Fitting a helical minibinder to Variovorax FliT

The site on the flagellar protein FliT from Variovorax posed a problem of mixed chemistry. Its helices presented a long stretch of aliphatic and aromatic side chains, interspersed with glutamates, arginines and lysines. A partner had to cover the nonpolar surface while leaving those charges either solvated or paired.

Target sequence: MNEEDEMARGSEVLHCYSRLAQYASSMAALAVARDWGRLPELELNCAVMIERLKGLPAPETLPEQLRDEARVLIQRIRADQETVVQLVRPQLQSLLSNMGTLNAQKNLSDAYGGTH

Starting binder, 68 residues: SDELRRIEKEVDRLIALIRFFIQFTRWIMRVFGDDEDARKKLDELEELLRQLRRLEEEAREMERRERR

Here is the predicted structure of the unmutated complex.
């Protein structure tokens, strides 16, 4: 493998992680804004980038500078993941409460309707 | 009901979000190796996904009963 090929593959690795970092940042921003509607498109875009990474060298095999850049991008994605998880937990609790309320209302309706 | 439809929609969107982070975490574990922090984060994400999927199924079942 010549030096041009190694640099081209390293650049593509960083491109994929950079796109993933952009998508993760967008997902975190949407979660903060409670604007959930665009998440499926972002998930699909992320899956495409991960599939491309499977055909590329692992970051550990890259020159030190490119490897360090990839690690920075990966850490940014993990930080956005933590932000998103912290927002998902209270949202899940809210949805569970709403579901419990609907279930209780249904049970009361059934009991009164079924009595006579 | 409109509220059940809203719950289903919101759950679907949260599932999509969590699935990305699961996929990414599994990728990182494959590339950099399986460490305890990554495994704990993956377990947390998978538990959230399980709770979301249970809620999704409950909402769909209640919606089906309402249509009768």
């Amino acid at each position: 493998m010549n030096e041009e090929d190694e640099m081209a593959r390293g650049s593509e690795v960083l491109h994929c992680y950079s796109r993933l970092a952009q998508y993760a940042s967008s997902m975190a921003a949407l979660a903060v804004a409670r604007d959930w509607g665009r998440l499926p498109e972002l998930e699909l875009n992320c899956a495409v980038m991960i599939e491309r990474l499977k055909g590329l060298p692992a970051p550990e095999t890259l020159p030190e500078q490119l490897r360090d850049e990839a690690r920075v991008l990966i850490q940014r994605i993990r930080a956005d993941q933590e932000t998103v998880v912290q927002l998902v937990r209270p949202q899940l609790q809210s949805l569970l409460s709403n579901m419990g309320t609907l279930n209780a209302q249904k049970n009361l309706s059934d009991a009164y309707g079924g009595t006579h | 009901s409109d509220e059940l439809r809203r719950i289903e929609k919101e759950v679907d969107r949260l599932i999509a979000l969590i699935r990305f982070f699961i996929q990414f975490t599994r990728w990182i574990m494959r590339v950099f190796g399986d460490d305890e922090d990554a495994r704990k984060k993956l377990d947390e994400l998978e538990e959230l996904l399980r709770q979301l999927r249970r809620l999704e199924e409950e909402a769909r079942e209640m919606e089906r009963r309402e249509r009768r």

All structures and binding outcomes described here were computed, and none was measured. Each mutation was made in the working design, the best binder up to that point, and compared with it.

1. E3->D, near the start of the binder's first helix, left predicted binding unchanged. Both acids rested against target L102, so shortening the side chain by one methylene preserved the contact. The starting sequence remained the working design.

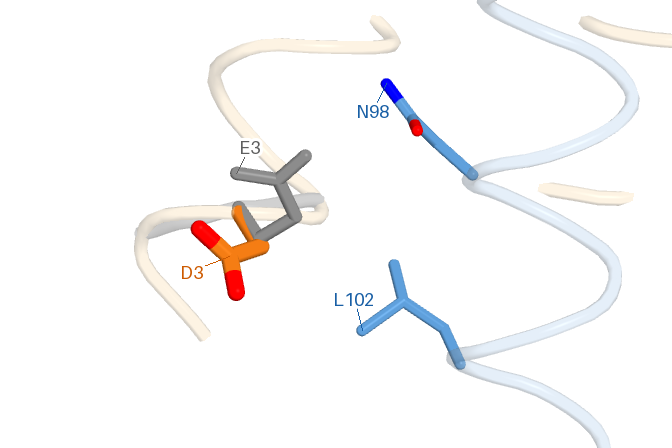
E3->D beside target N98 and L102, with the old side chain in gray, the new one in orange and target residues in blue. These views use one predicted model apiece and draw its polar contacts as dashes; the text counts only contacts that most of the models share.

2. V31->E, toward the far end of the same helix, made no appreciable difference to predicted binding and was dropped. Valine lay against target P59, and so did glutamate. Its methylenes may have covered the proline while its carboxylate stayed in water.

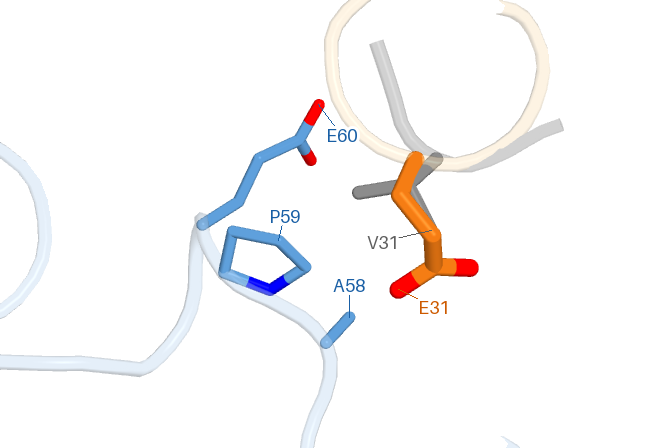
V31->E near target A58, P59 and E60.

3. With R13->M in the first helix, the binder was about as likely to bind as before, by the model. Arginine had touched target W36 and G37, whereas methionine reached W36, L39 and P40. That looked like a reasonable nonpolar match, but losses elsewhere, including the contact between binder L17 and target W36, may have offset it. Arginine stayed.

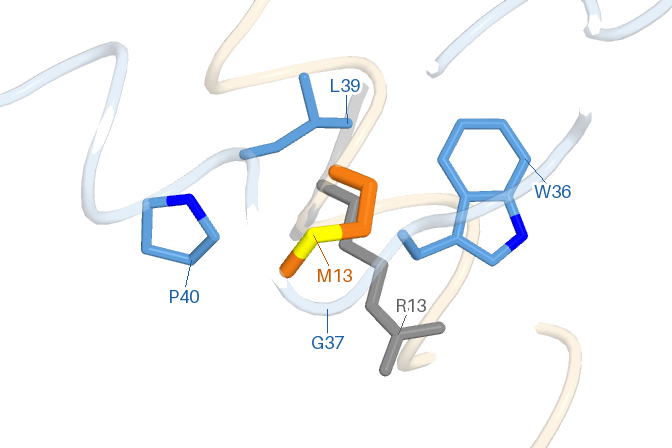
R13->M among target W36, G37, L39 and P40.

4. L55->S, in the second helix, was expected to reduce affinity. Leucine had nestled against target L95, L96 and M99, while serine only grazed L92, L96 and M99. A small hydroxyl side chain probably left this greasy patch poorly covered. The hydrogen bond from binder E10 to target W36 also disappeared, and the mutation was rejected.

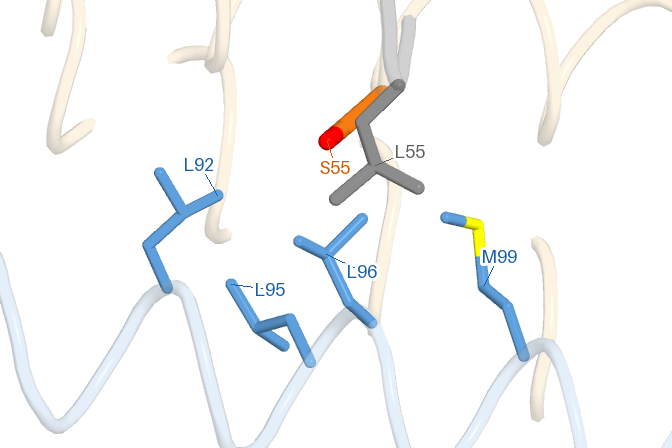
L55->S facing target L92, L95, L96 and M99.

5. Reversing a charge with E3->R left predicted binding where it was. Arginine leaned on target L102 just as glutamate had, which suggested that this contact depended on the aliphatic stem and was indifferent to the charge at its tip. The working design kept E3.

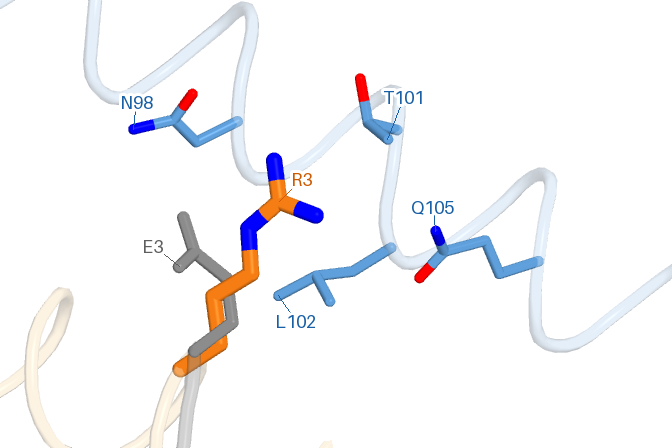
R3 and the glutamate it replaced in E3->R, near target N98, T101, L102 and Q105.

6. R13->V improved predicted binding and was carried forward. Valine contacted target W36 and L39, where arginine had met W36 and G37. Elsewhere, binder F21 and L48 gained contacts with target A24 and V85, respectively, although binder E10 lost its hydrogen bond to target W36. Because methionine had brought no gain, removing the charge was unlikely to be the whole explanation. A compact, branched side chain may have fitted this nonpolar patch better than a long, flexible one.

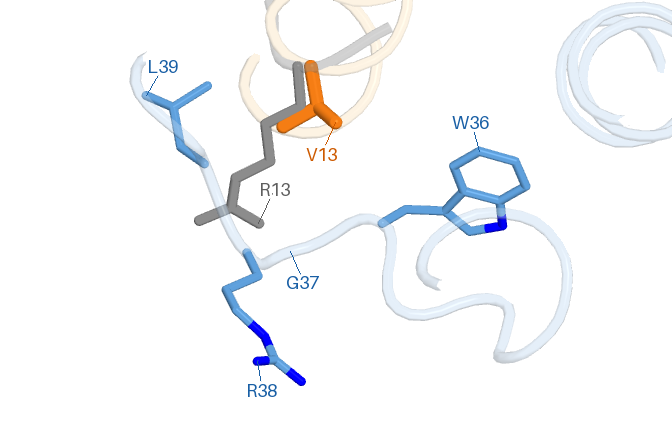
R13->V alongside target W36, G37, R38 and L39.

7. After W27->D, in the first helix, predicted binding was far weaker. Tryptophan had hydrogen-bonded to target Y17 and lain across I50, L53 and K54, while aspartate merely brushed I50. Binder R19 also lost its salt bridge to target E43, and new polar contacts with target Q81 and E82 did not compensate. The indole apparently supplied a broad nonpolar face and a hydrogen bond that a short acid could not replace, so W27 stayed.

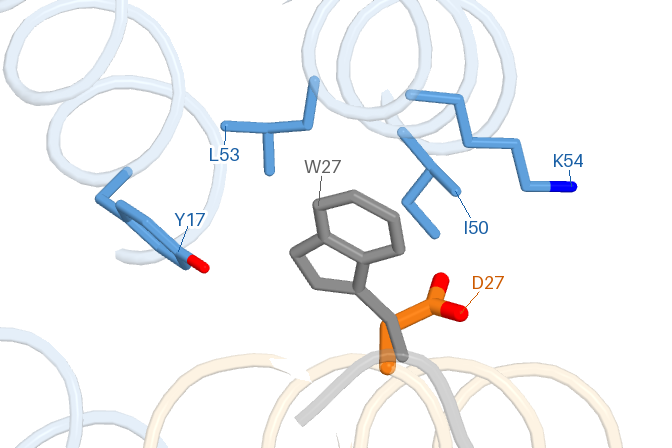
W27->D with target Y17, I50, L53 and K54.

8. E3->D, now made in the design carrying V13, again had no real effect on predicted binding. The contact with target L102 persisted with either acid, as in the first trial, and the mutation was set aside.

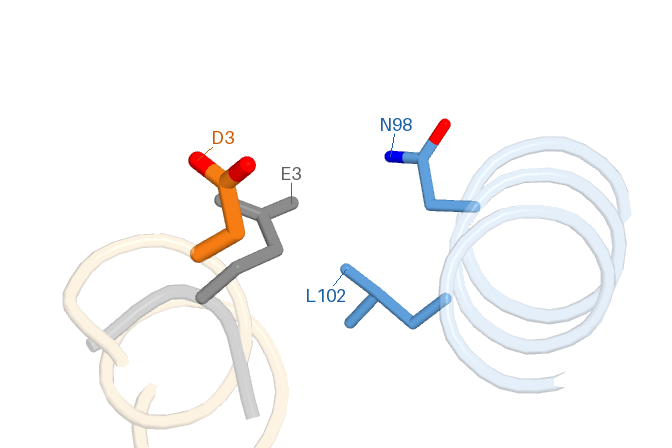
E3->D next to target N98 and L102.

9. F20->L, in the first helix, was expected to enhance affinity and joined V13 in the working design. Phenylalanine had reached target L20, Y23, A24, M27 and C46. Leucine sat against target E43, C46 and A47 instead. Its neighbors adjusted too: binder V13 and L17 both left target W36, picking up P40 and E43, respectively. The smaller side chain may have let the helix settle more comfortably, even though it gave up most of the ring's partners.

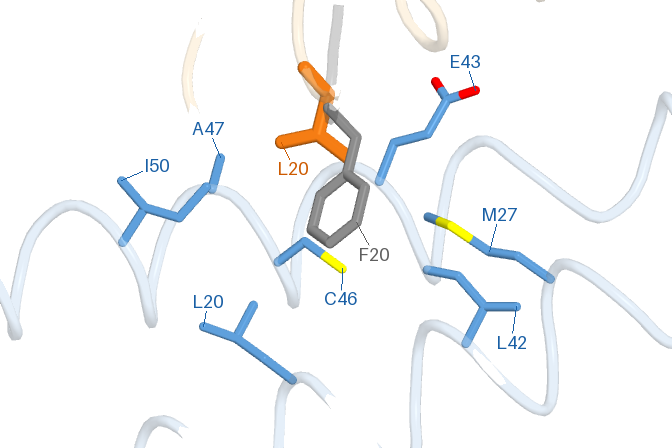
Binder F20->L amid target L20, M27, E43, C46, A47 and I50.

10. Predicted binding was unchanged by M62->R, late in the second helix. Methionine had touched target M99, N103 and K106. Arginine lay along L102 and K106 and hydrogen-bonded to N103 and the L102 backbone. Meanwhile, binder R65 lost its hydrogen bond to target N107 and its salt bridge to D110. One set of polar interactions seemed to have been traded for another, and M62 was retained.

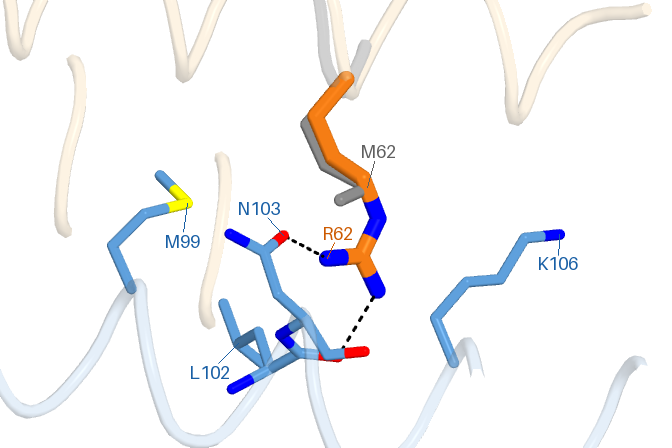
M62->R beside target M99, L102, N103 and K106.

11. K41->S, in the second helix, made the binder neither more nor less likely to bind, by the model. Lysine's salt bridge to target E82 vanished, and serine scarcely reached target R78. Binder D35 formed a new bridge to that arginine, so either the loss was compensated or the original pair had contributed little. The mutation was not kept.

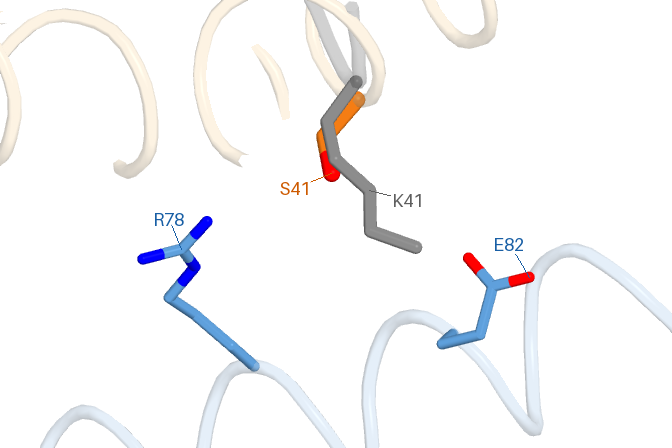
K41->S near target R78 and E82.

12. Enlarging a first-helix ring with F32->W was not expected to alter affinity. Tryptophan preserved phenylalanine's contacts with target P59, R71 and I74, added Y17, R67 and A70, and hydrogen-bonded to Y17. However, binder W27 lost its own bond to that tyrosine, and binder F24 came away from target I74. The larger ring may have gained at its neighbors' expense, and F32 stayed.

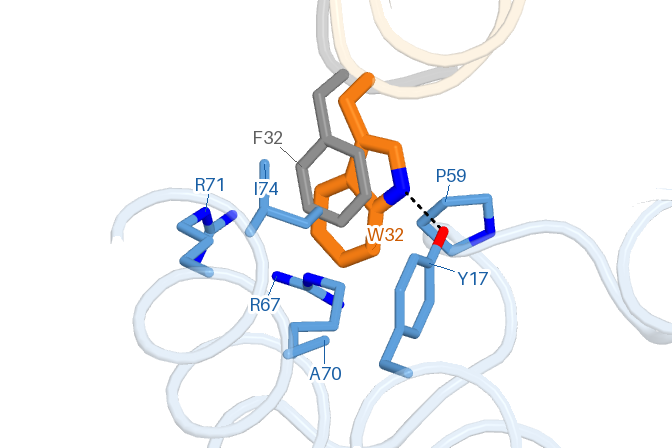
F32->W among target Y17, P59, R67, A70, R71 and I74.

13. V13->I gave essentially the same predicted binding, so valine remained. In the working design, valine touched target L39 and P40, and isoleucine extended to W36 as well. Their equivalence fitted the idea that a beta-branched hydrophobic residue suited this spot, with little to gain from the extra carbon.

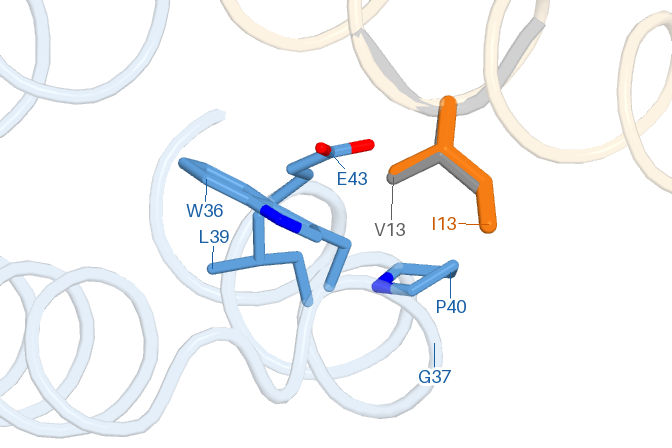
V13->I with target W36, G37, L39, P40 and E43.

14. With L55->I, predicted binding held steady. Isoleucine kept the contacts with target L96 and M99 and exchanged L95 for L92. Set beside the serine result, this suggested that the position needed nonpolar bulk but tolerated a change in branching. Leucine was left in place.

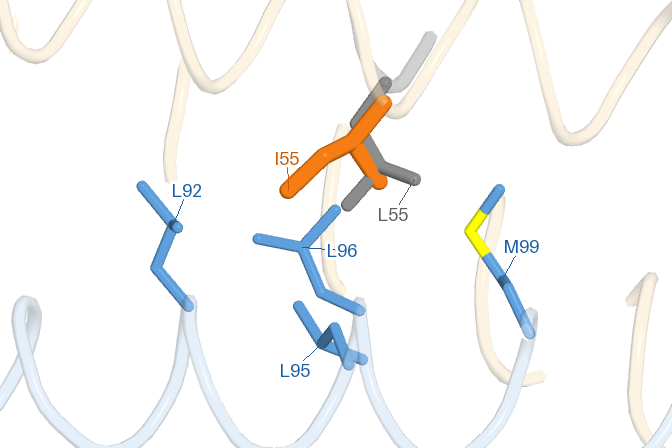
L55->I opposite target L92, L95, L96 and M99.

15. V31->Y left predicted binding unchanged and was not adopted. Tyrosine maintained valine's contact with target P59 and added E60. With a small aliphatic residue, an acid and an aromatic ring all faring alike, this binder position appeared to be a permissive edge of the interface.

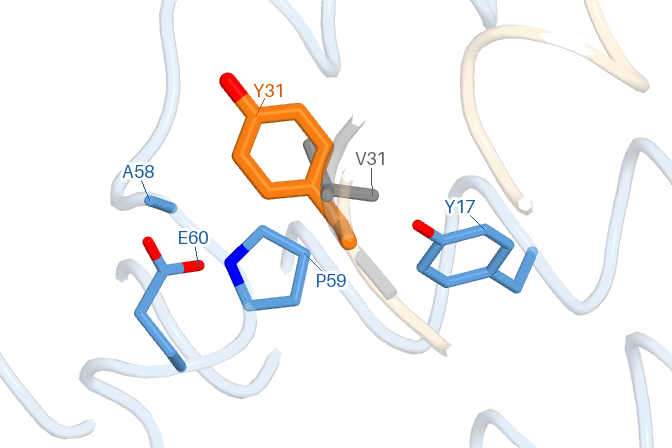
V31->Y near target Y17, A58, P59 and E60.

16. L48->I, in the second helix, was neutral for predicted binding. The side chain's contact moved from target V88 to R89. Binder L20 gained target M27, while binder E58 lost its contacts with target M99 and N103. These shifts may have balanced out, and the working design kept L48.

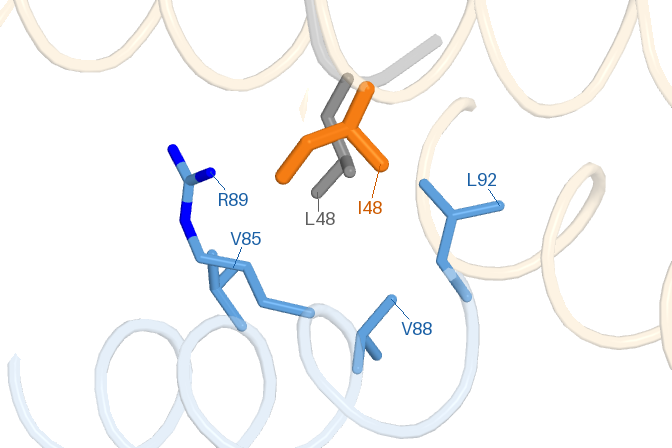
L48->I facing target V85, V88, R89 and L92.

17. No change in affinity was expected from A59->Q, farther along the second helix. Glutamine made fuller contact with target M99, which alanine had only skimmed, but binder E58 again let go of target M99 and N103. The methionine may simply have changed partners. Alanine was retained.

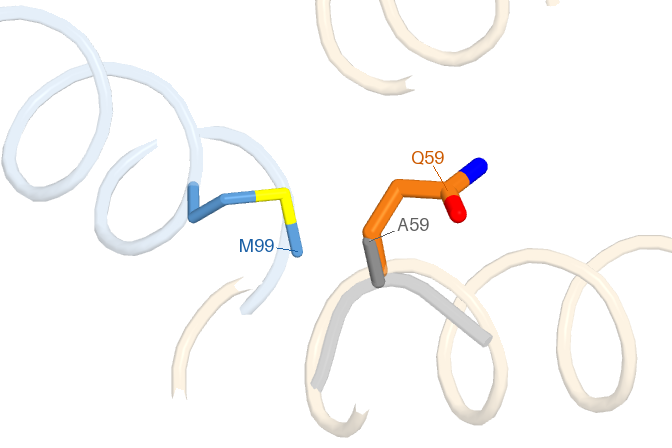
A59->Q beside target M99.

18. A16->Y, in the first helix, left the binder about equally likely to bind, by the model. The ring lay against target E43, which had been almost beyond alanine's reach. There was room for it, but covering a charged residue probably offered little hydrophobic benefit, and the mutation was dropped.

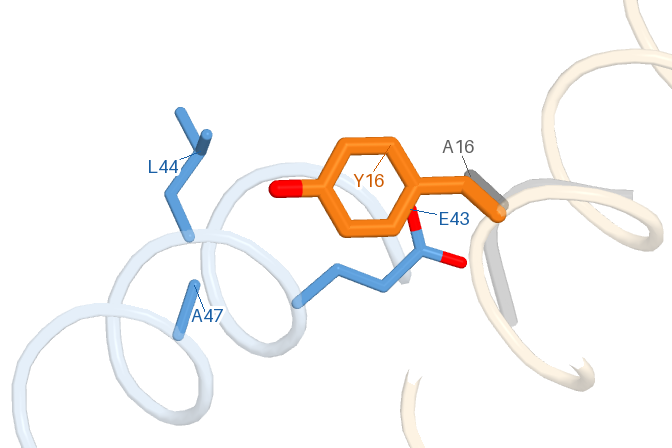
A16->Y alongside target E43, L44 and A47.

19. L52->E, in the second helix, reduced predicted binding and was rejected. Leucine had made only glancing contact with target L92, whereas glutamate pressed against L96. Binder V11 gained contacts with target L92, L95 and L96, while binder E10, F24 and L48 lost theirs with target Q91, I74 and V88, respectively. Leucine's slight direct contact could hardly explain the result. Placing a carboxylate among leucines may have been costly, or it may have disturbed the packing between the binder's own helices.

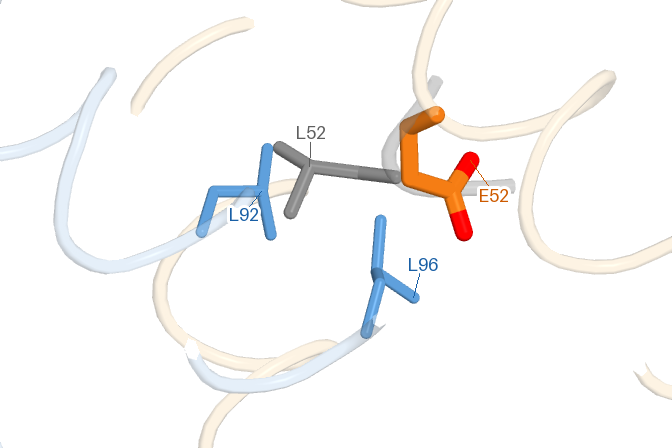
L52->E near target L92 and L96.

The best design overall carried R13->V/F20->L. Its interface was modelled with confidence, and its predicted binding was stronger than that of the starting binder.

Final sequence: SDELRRIEKEVDVLIALIRLFIQFTRWIMRVFGDDEDARKKLDELEELLRQLRRLEEEAREMERRERR

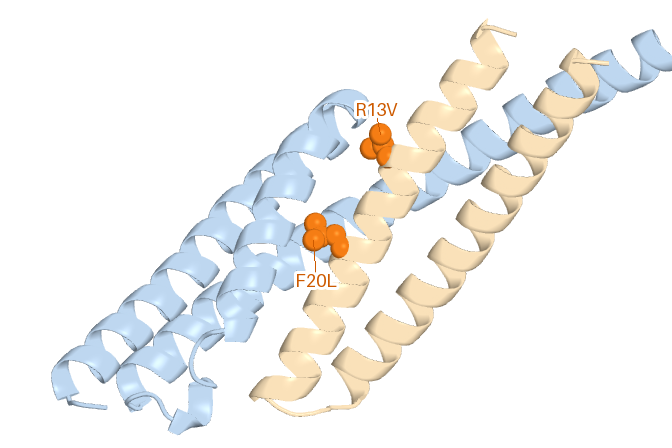
The whole final complex, with the target in pale blue, the binder in pale orange and the side chains changed by R13->V/F20->L as orange spheres.

Taken together, the predictions favored a binder that laid well-fitted nonpolar side chains along FliT with both helices. On the first helix, they preferred valine or isoleucine at position 13, against target L39 and P40, and leucine over phenylalanine at position 20, beside target C46 and A47. They strongly favored tryptophan over aspartate at position 27, where the indole covered target L53 and K54 and hydrogen-bonded to Y17. On the second helix, they favored leucine or isoleucine at position 55, facing target L96 and M99, and keeping leucine at position 52. Binder L17, F21 and F24 also lined the modelled interface, but were never varied.

The changes to avoid, by the model, were an acid at binder position 27 or 52 and a small polar residue at 55. Changes of charge at binder positions 3, 31, 41 and 62 were tolerated, as were larger side chains at 16, 32 and 59, but none improved predicted binding, perhaps because a contact gained in one place was often paid for in another.